Exposed hydrophobic side chains lie among arginines at this site on an acyl-CoA thioesterase from Myxococcia, so a binder must cover a greasy surface while accommodating positive charge.

Target sequence: MPRPHRHTIEVVPADDDIDELDHVSNLVYLRWVLEVARAHSDGRGWDHAAYRRLGAIWVVRRHEVDYLQPARRDERVRVTTWVEPWKRVSCVRCTEIVGDDGRMLARASTTWAFVDLATRRPTAIPDALQQAFVEPA

Starting nanobody: QVQLVESGGGLVQAGGSLRLSCAASGSILFLYDIGWYRQAPGKQRELVAAIFVMIGTIYADSVKGRFTLSRDNAKNTVYLQMNSLKPEDTAVYYCNVWRDRDYWGQGTQVTVSS

Computed backbone of the complex, before any changes:
Amino acid sequence: MPRPHRHTIEVVPADDDIDELDHVSNLVYLRWVLEVARAHSDGRGWDHAAYRRLGAIWVVRRHEVDYLQPARRDERVRVTTWVEPWKRVSCVRCTEIVGDDGRMLARASTTWAFVDLATRRPTAIPDALQQAFVEPA
Amino acid sequence: QVQLVESGGGLVQAGGSLRLSCAASGSILFLYDIGWYRQAPGKQRELVAAIFVMIGTIYADSVKGRFTLSRDNAKNTVYLQMNSLKPEDTAVYYCNVWRDRDYWGQGTQVTVSS
Repeated sequence: MPRPHRHTIEVVPADDDIDELDHVSNLVYLRWVLEVARAHSDGRGWDHAAYRRLGAIWVVRRHEVDYLQPARRDERVRVTTWVEPWKRVSCVRCTEIVGDDGRMLARASTTWAFVDLATRRPTAIPDALQQAFVEPA
Repeated sequence: QVQLVESGGGLVQAGGSLRLSCAASGSILFLYDIGWYRQAPGKQRELVAAIFVMIGTIYADSVKGRFTLSRDNAKNTVYLQMNSLKPEDTAVYYCNVWRDRDYWGQGTQVTVSS
């Protein structure tokens, strides 16, 4: 099986991301999960225009998140993502959120369904789309 | 349970403006696809503008440059600013959130007189 392509972004918690107890809100981790997913897709050539031409798009079905340790104020957080497994009309995107000292802050699994933009019904994932998210042999 | 409440529809003369609001409860708007669809009499419901998590904001070609979609995460609300309205924009406008399934508001009527 080809290895999944991995993509990493760096984020820093904003002042508005910090709650009254000086903790990064749990919802912020989900925002980072979505940001890295978009950046990954853009970086592999599957951007706004590509999905519009295809007439289909990913929609989120489910988020599962393990909150392990808090991100600190001003911490440079690395958010890494990859996609595995793939099905005919869905996939699971895995995300690891790691602090600047190497601590695992959160792990996430997001189930995405592929749907036709016009009908909103599940539609088959093109081979070319799937291959954009695996490493070359 | 996701609930969506639209407001801001009404009657306006061609060239006028309206601002639609959709307040959501039971869902955090930035986590999911959210937007506006419309249905004119005898026509199918069509996308007007939406924020898709994967690709950002999409506008129907017929409204580009005239309509602006925005959201206020603190109020869990999306807005559709509709400028330079035309009689063909007359429709019931529905707010939509896609999660495990589609959730729709009750709709708000927009009528543009010539």

All structures and effects on binding are a prediction model's plausible guesses, and none has been measured. Each variant mutates the parent, the best nanobody so far. Numbering runs sequentially along each chain, without an antibody scheme.

## Positions 30 and 53

What happens with Phe30 to Ile and Val53 to Phe? The prediction is about level, and the parent stays. In CDR1, residue 30 lets go of target Leu27 and Arg31. In CDR2, the larger residue 53 keeps target Leu34 but loses Trp112.

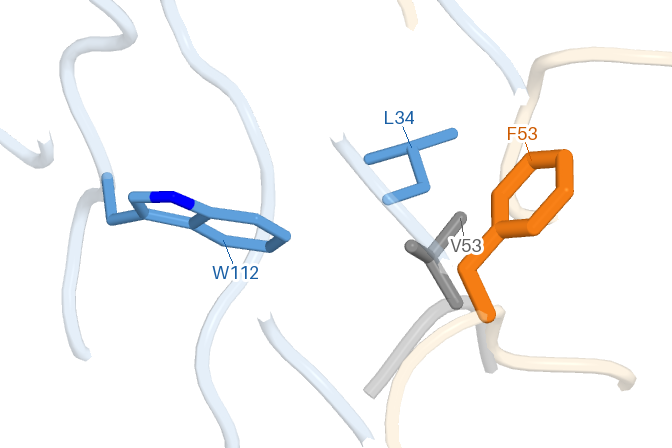
Val53 to Phe, with the old side chain gray, the new one orange, and target Leu34 and Trp112 blue. Dashes in these pictures mark polar contacts in a single prediction; only those that persist from model to model count as bonds in the text.

## Positions 52 and 55

Do Phe52 to Leu and Ile55 to Met change matters? The modelled interface holds steady, and neither is kept. Leu52 only grazes target Ile57 and Leu117, where the ring rested. Flexible Met55 reaches both, perhaps compensating.

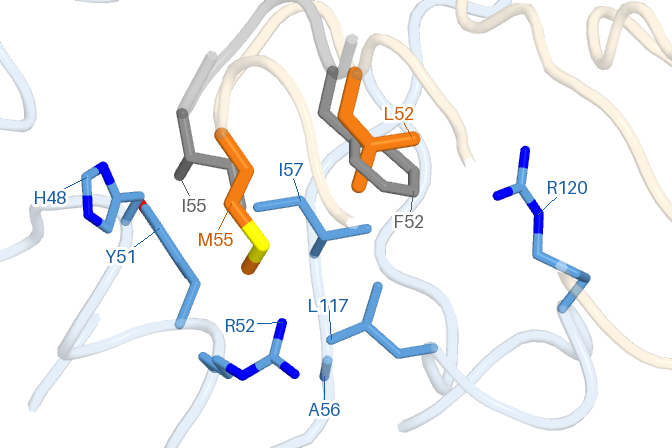
Phe52 to Leu and Ile55 to Met near target His48, Ile57 and Leu117.

## Positions 58 and 99

How do Ile58 to Asp and Arg99 to Tyr fare? They come out ahead in the prediction and are carried forward. Where Ile58 simply lies against target His48 and Arg52, Asp58 hydrogen-bonds to the first and forms a salt bridge with the second. Binder Asp61 also pairs with that arginine, and binder Asp33 with target Arg120. Residue 99 hardly meets the target here, so charge pairing is the likelier cause, though neither mutation is tested alone.

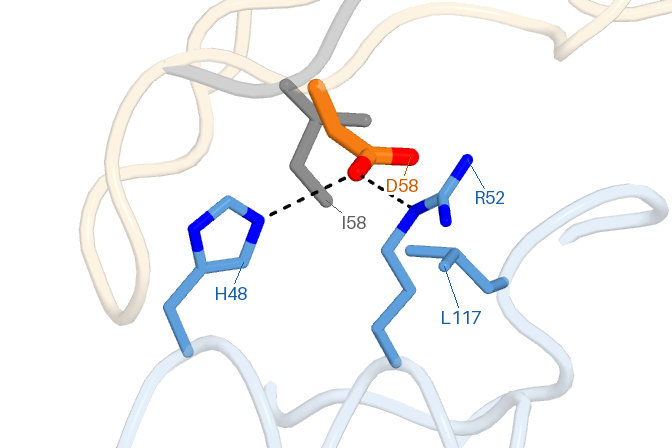
Ile58 to Asp beside target His48 and Arg52.

## Positions 33 and 52

What about Asp33 to Tyr with Phe52 to Leu? This is a far poorer predicted binder and is dropped. The model cannot place it reliably, so its contacts are unknown. The mutations remove the charge facing target Arg120 and the ring covering target Ile57 and Leu117.

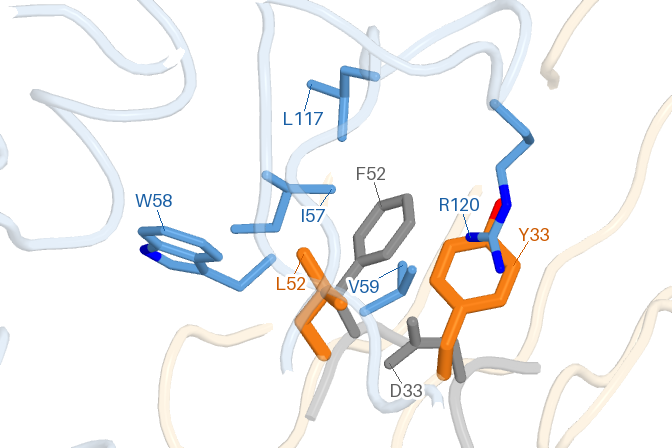
Asp33 to Tyr and Phe52 to Leu, laid onto the parent's pose near target Ile57 and Arg120.

## Positions 33 and 53

And Asp33 to Tyr with Val53 to Ala? The variant falls far behind in the prediction, with no trustworthy pose. Alanine offers target Leu34 less surface than valine does. Suspicion falls on the bulky Tyr33 shared with the previous variant, but it is never isolated.

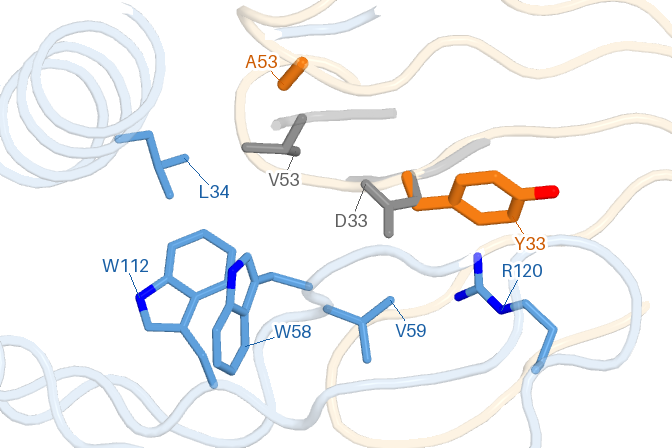
Asp33 to Tyr and Val53 to Ala, laid onto the parent's pose near target Leu34 and Arg120.

## Position 53

What does Val53 to Asp do alone? Predicted binding is much poorer, and the placement becomes uncertain. Valine sits against target Leu34, where a carboxylate would probably shed water with little in return.

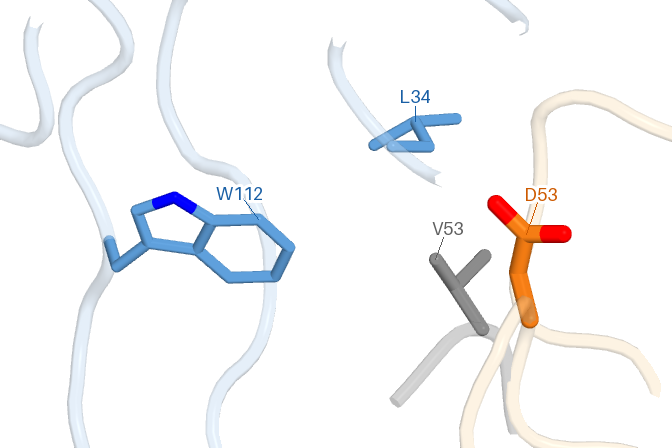
Val53 to Asp, laid onto the parent's pose beside target Leu34 and Trp112.

## Positions 33 and 98

What follows from Asp33 to Leu and Trp98 to Phe? The modelled interface deteriorates sharply, leaving no dependable pose, and the parent stands. Leucine cannot pair with target Arg120, and phenylalanine lacks the ring NH that can bond to the backbone of target Val60. Either mutation could be responsible.

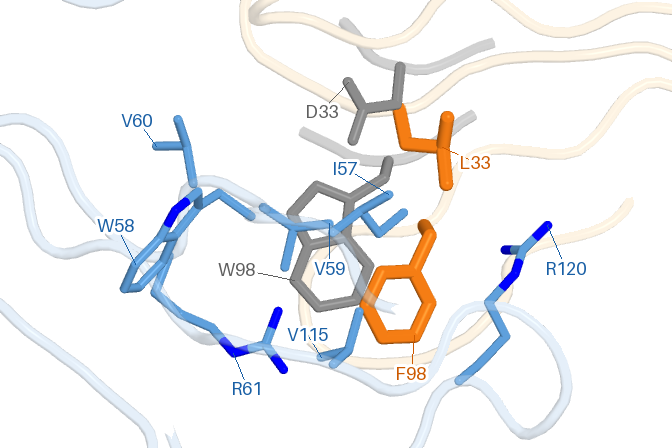
Asp33 to Leu and Trp98 to Phe near target Val59, Val60 and Arg120.

## Position 98

How does Trp98 to Ile in CDR3 turn out? It gives a better predicted binder, which becomes the parent. Isoleucine keeps target Val59 but gives up Arg120 and the Val60 hydrogen bond. Binder Leu31 gains packing and a backbone hydrogen bond with target His63, and binder Phe30 reaches target Leu34, suggesting that a smaller residue lets CDR1 settle. Binder Asp33 and Asp102 lose their salt bridges to target Arg120, so these appear dispensable.

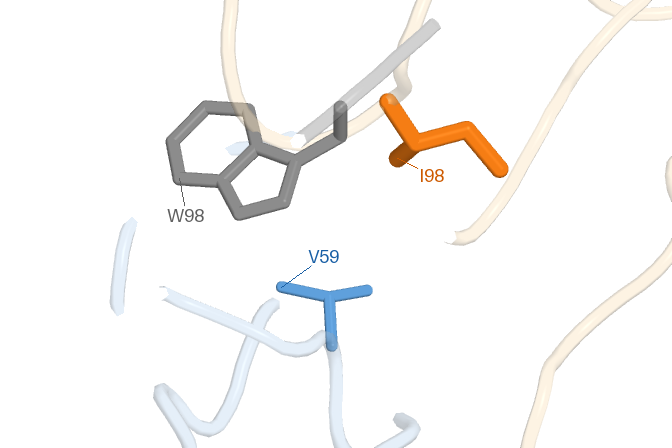
Trp98 to Ile beside target Val59, with the old binder laid onto the new pose.

## Positions 28 and 99

What comes of Ile28 to Pro and Tyr99 to Ala? The modelled interface improves, and both are kept. Proline retains the contact with target Leu27. In this parent Tyr99 touches target Val59, Arg61 and Ala113; alanine keeps only Arg61, without tyrosine's hydrogen bond to it. The contacts do not explain the gain, though proline may stiffen CDR1.

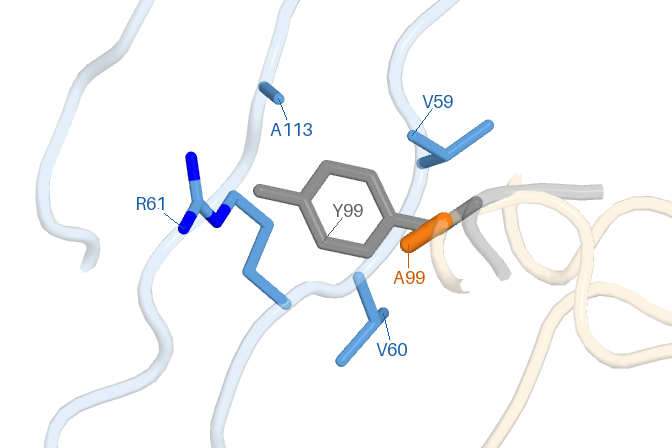
Tyr99 to Ala near target Val59, Arg61 and Ala113.

## Position 54

What is the effect of Met54 to Tyr? It comes out far behind in the prediction. Methionine nestles among target Ala37, Arg38, Trp58 and Trp112. Tyrosine loses Arg38 but adds target Ser41, Tyr51, Ile57 and a hydrogen bond to the Ala37 backbone. Those contacts leave the loss unexplained; perhaps a rigid ring fits less comfortably than a flexible chain.

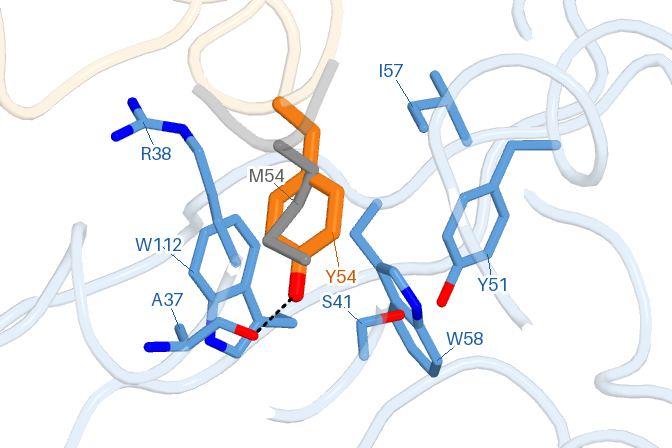
Met54 to Tyr among target Ala37, Arg38, Trp58 and Trp112.

## Position 52

Where does Phe52 to Ile lead? To a much poorer predicted binder. The ring spans target Ile57, Val59 and Leu117, whereas isoleucine reaches only Ile57. Hydrogen bonds from binder Leu31 to target His63 and from binder Asp33 to the target Val60 backbone also vanish. Leucine's earlier tolerance may reflect its different shape or the accompanying Met55.

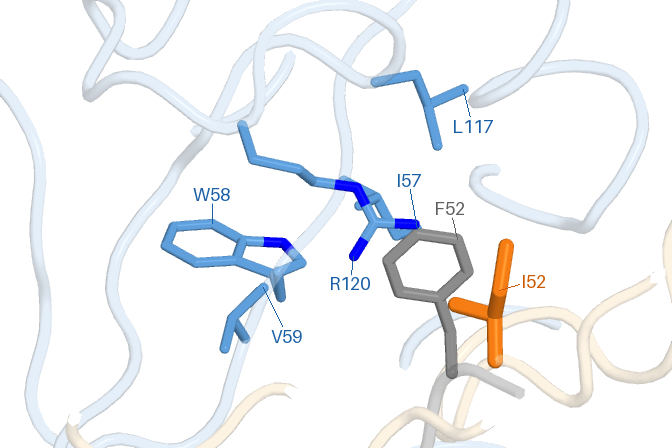
Phe52 to Ile near target Ile57, Val59 and Leu117.

## Position 53 again

Does Val53 to Ile make a difference? The prediction is essentially unchanged, so valine stays. Both side chains touch target Leu34, Val60 and Trp112, although isoleucine loses a backbone hydrogen bond to target Arg38. This patch seems to accept extra nonpolar bulk without rewarding it.

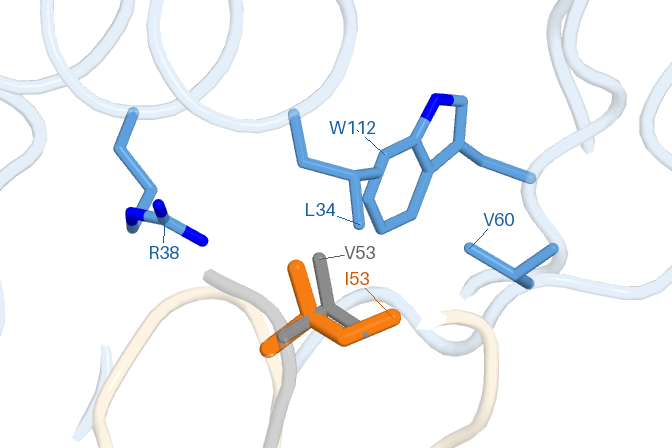
Val53 to Ile among target Leu34, Val60 and Trp112.

## Positions 31 and 58

What if Leu31 to Arg accompanies Asp58 to Trp? The modelled interface deteriorates greatly. Arg31 preserves the contacts with target Leu30 and His63, while Trp58 forfeits the salt bridge to target Arg52 and merely brushes Leu117. The lost bridge is a plausible cause, but placing arginine's charge beside a leucine may also cost something.

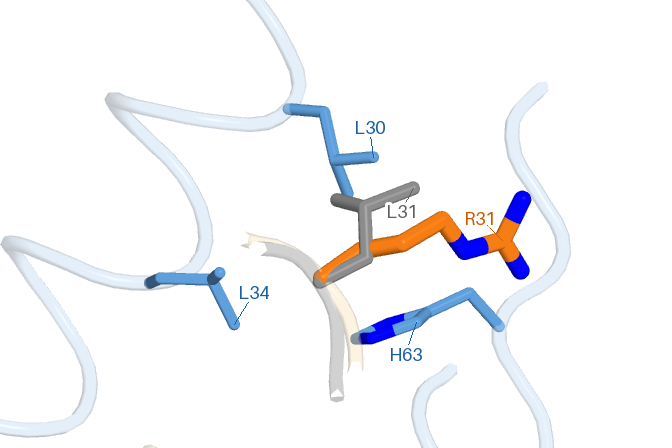
Leu31 to Arg near target Leu30 and His63.

## Positions 31 and 52

How do Leu31 to Phe and Phe52 to Asp perform? They land far behind in the prediction, without a credible pose. Aspartate replaces the ring on target Ile57, Val59 and Leu117 with a charge, a likely mismatch. Phe31 might also crowd target Leu30 and His63.

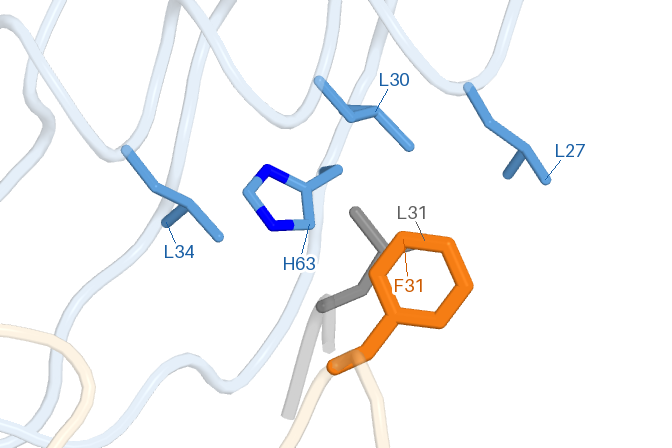
Leu31 to Phe near target Leu27, Leu30 and His63.

## Positions 33 and 57

What do Asp33 to Trp and Thr57 to Gln bring? Predicted binding is far poorer, and the model cannot settle on a placement. Asp33 lies against target Val59 and bonds to the Val60 backbone, while Thr57 scarcely reaches target His48. Bulk at 33 is therefore the stronger suspect, though unproven.

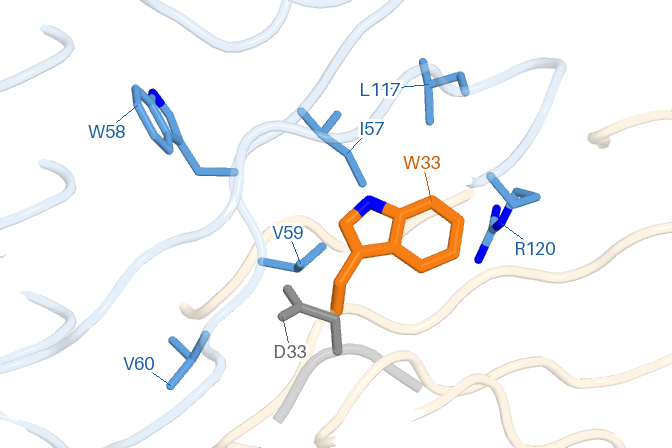
Asp33 to Trp near target Val59, Val60 and Arg120.

## Positions 98 and 99

What results from Ile98 to Trp with Ala99 to Glu? The modelled interface deteriorates markedly, and the parent remains. Tryptophan regains target Arg120, but glutamate only skims target Arg61, forming no salt bridge. Binder Leu31 and Asp33 lose their hydrogen bonds to the target. This fits a large residue 98 displacing CDR1, although Glu99 may contribute.

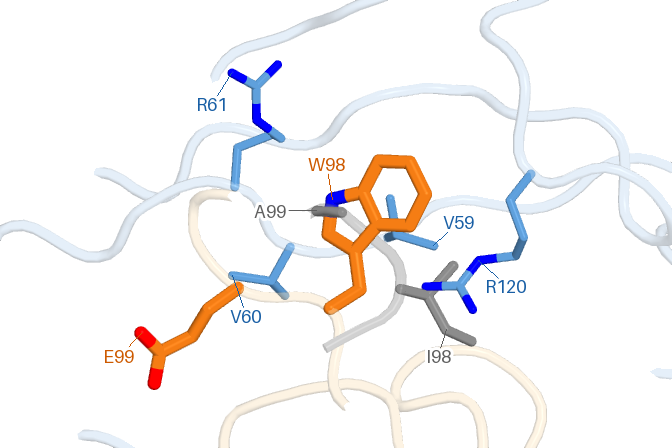
Ile98 to Trp and Ala99 to Glu near target Val59, Arg61 and Arg120.

## What this target wants

The best design, far ahead of the start in the prediction, carries Ile28 to Pro, Ile58 to Asp, Trp98 to Ile and Arg99 to Ala.

Its sequence: QVQLVESGGGLVQAGGSLRLSCAASGSPLFLYDIGWYRQAPGKQRELVAAIFVMIGTDYADSVKGRFTLSRDNAKNTVYLQMNSLKPEDTAVYYCNVIADRDYWGQGTQVTVSS

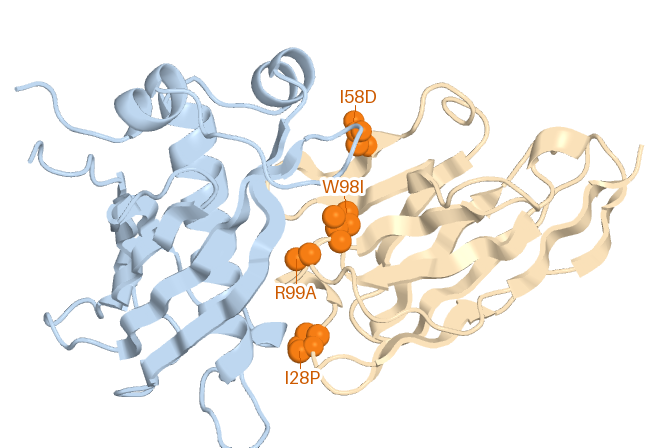
The final complex, with the target pale blue, the binder pale orange and the side chains that differ from the start as orange spheres.

The predictions favor a hydrophobic CDR2 core: aromatic Phe52 across target Ile57, Val59 and Leu117, a nonpolar residue 53 against target Leu34, and flexible Met54 beside target Trp58 and Trp112. Nearby, they favor binder Asp58 paired with target Arg52.

Along the target's strand, they favor compact binder Ile98 on target Val59, with binder Leu31 and Asp33 hydrogen-bonded to target His63 and Val60. Binder Pro28 and Ala99 are supported only as a pair.

In the binder, the predictions argue against aspartate at 53, isoleucine at 52 and tyrosine at 54. Less certainly, because these mutations come in pairs, they disfavor charge at 52, tryptophan at 58 and larger hydrophobic residues at 33.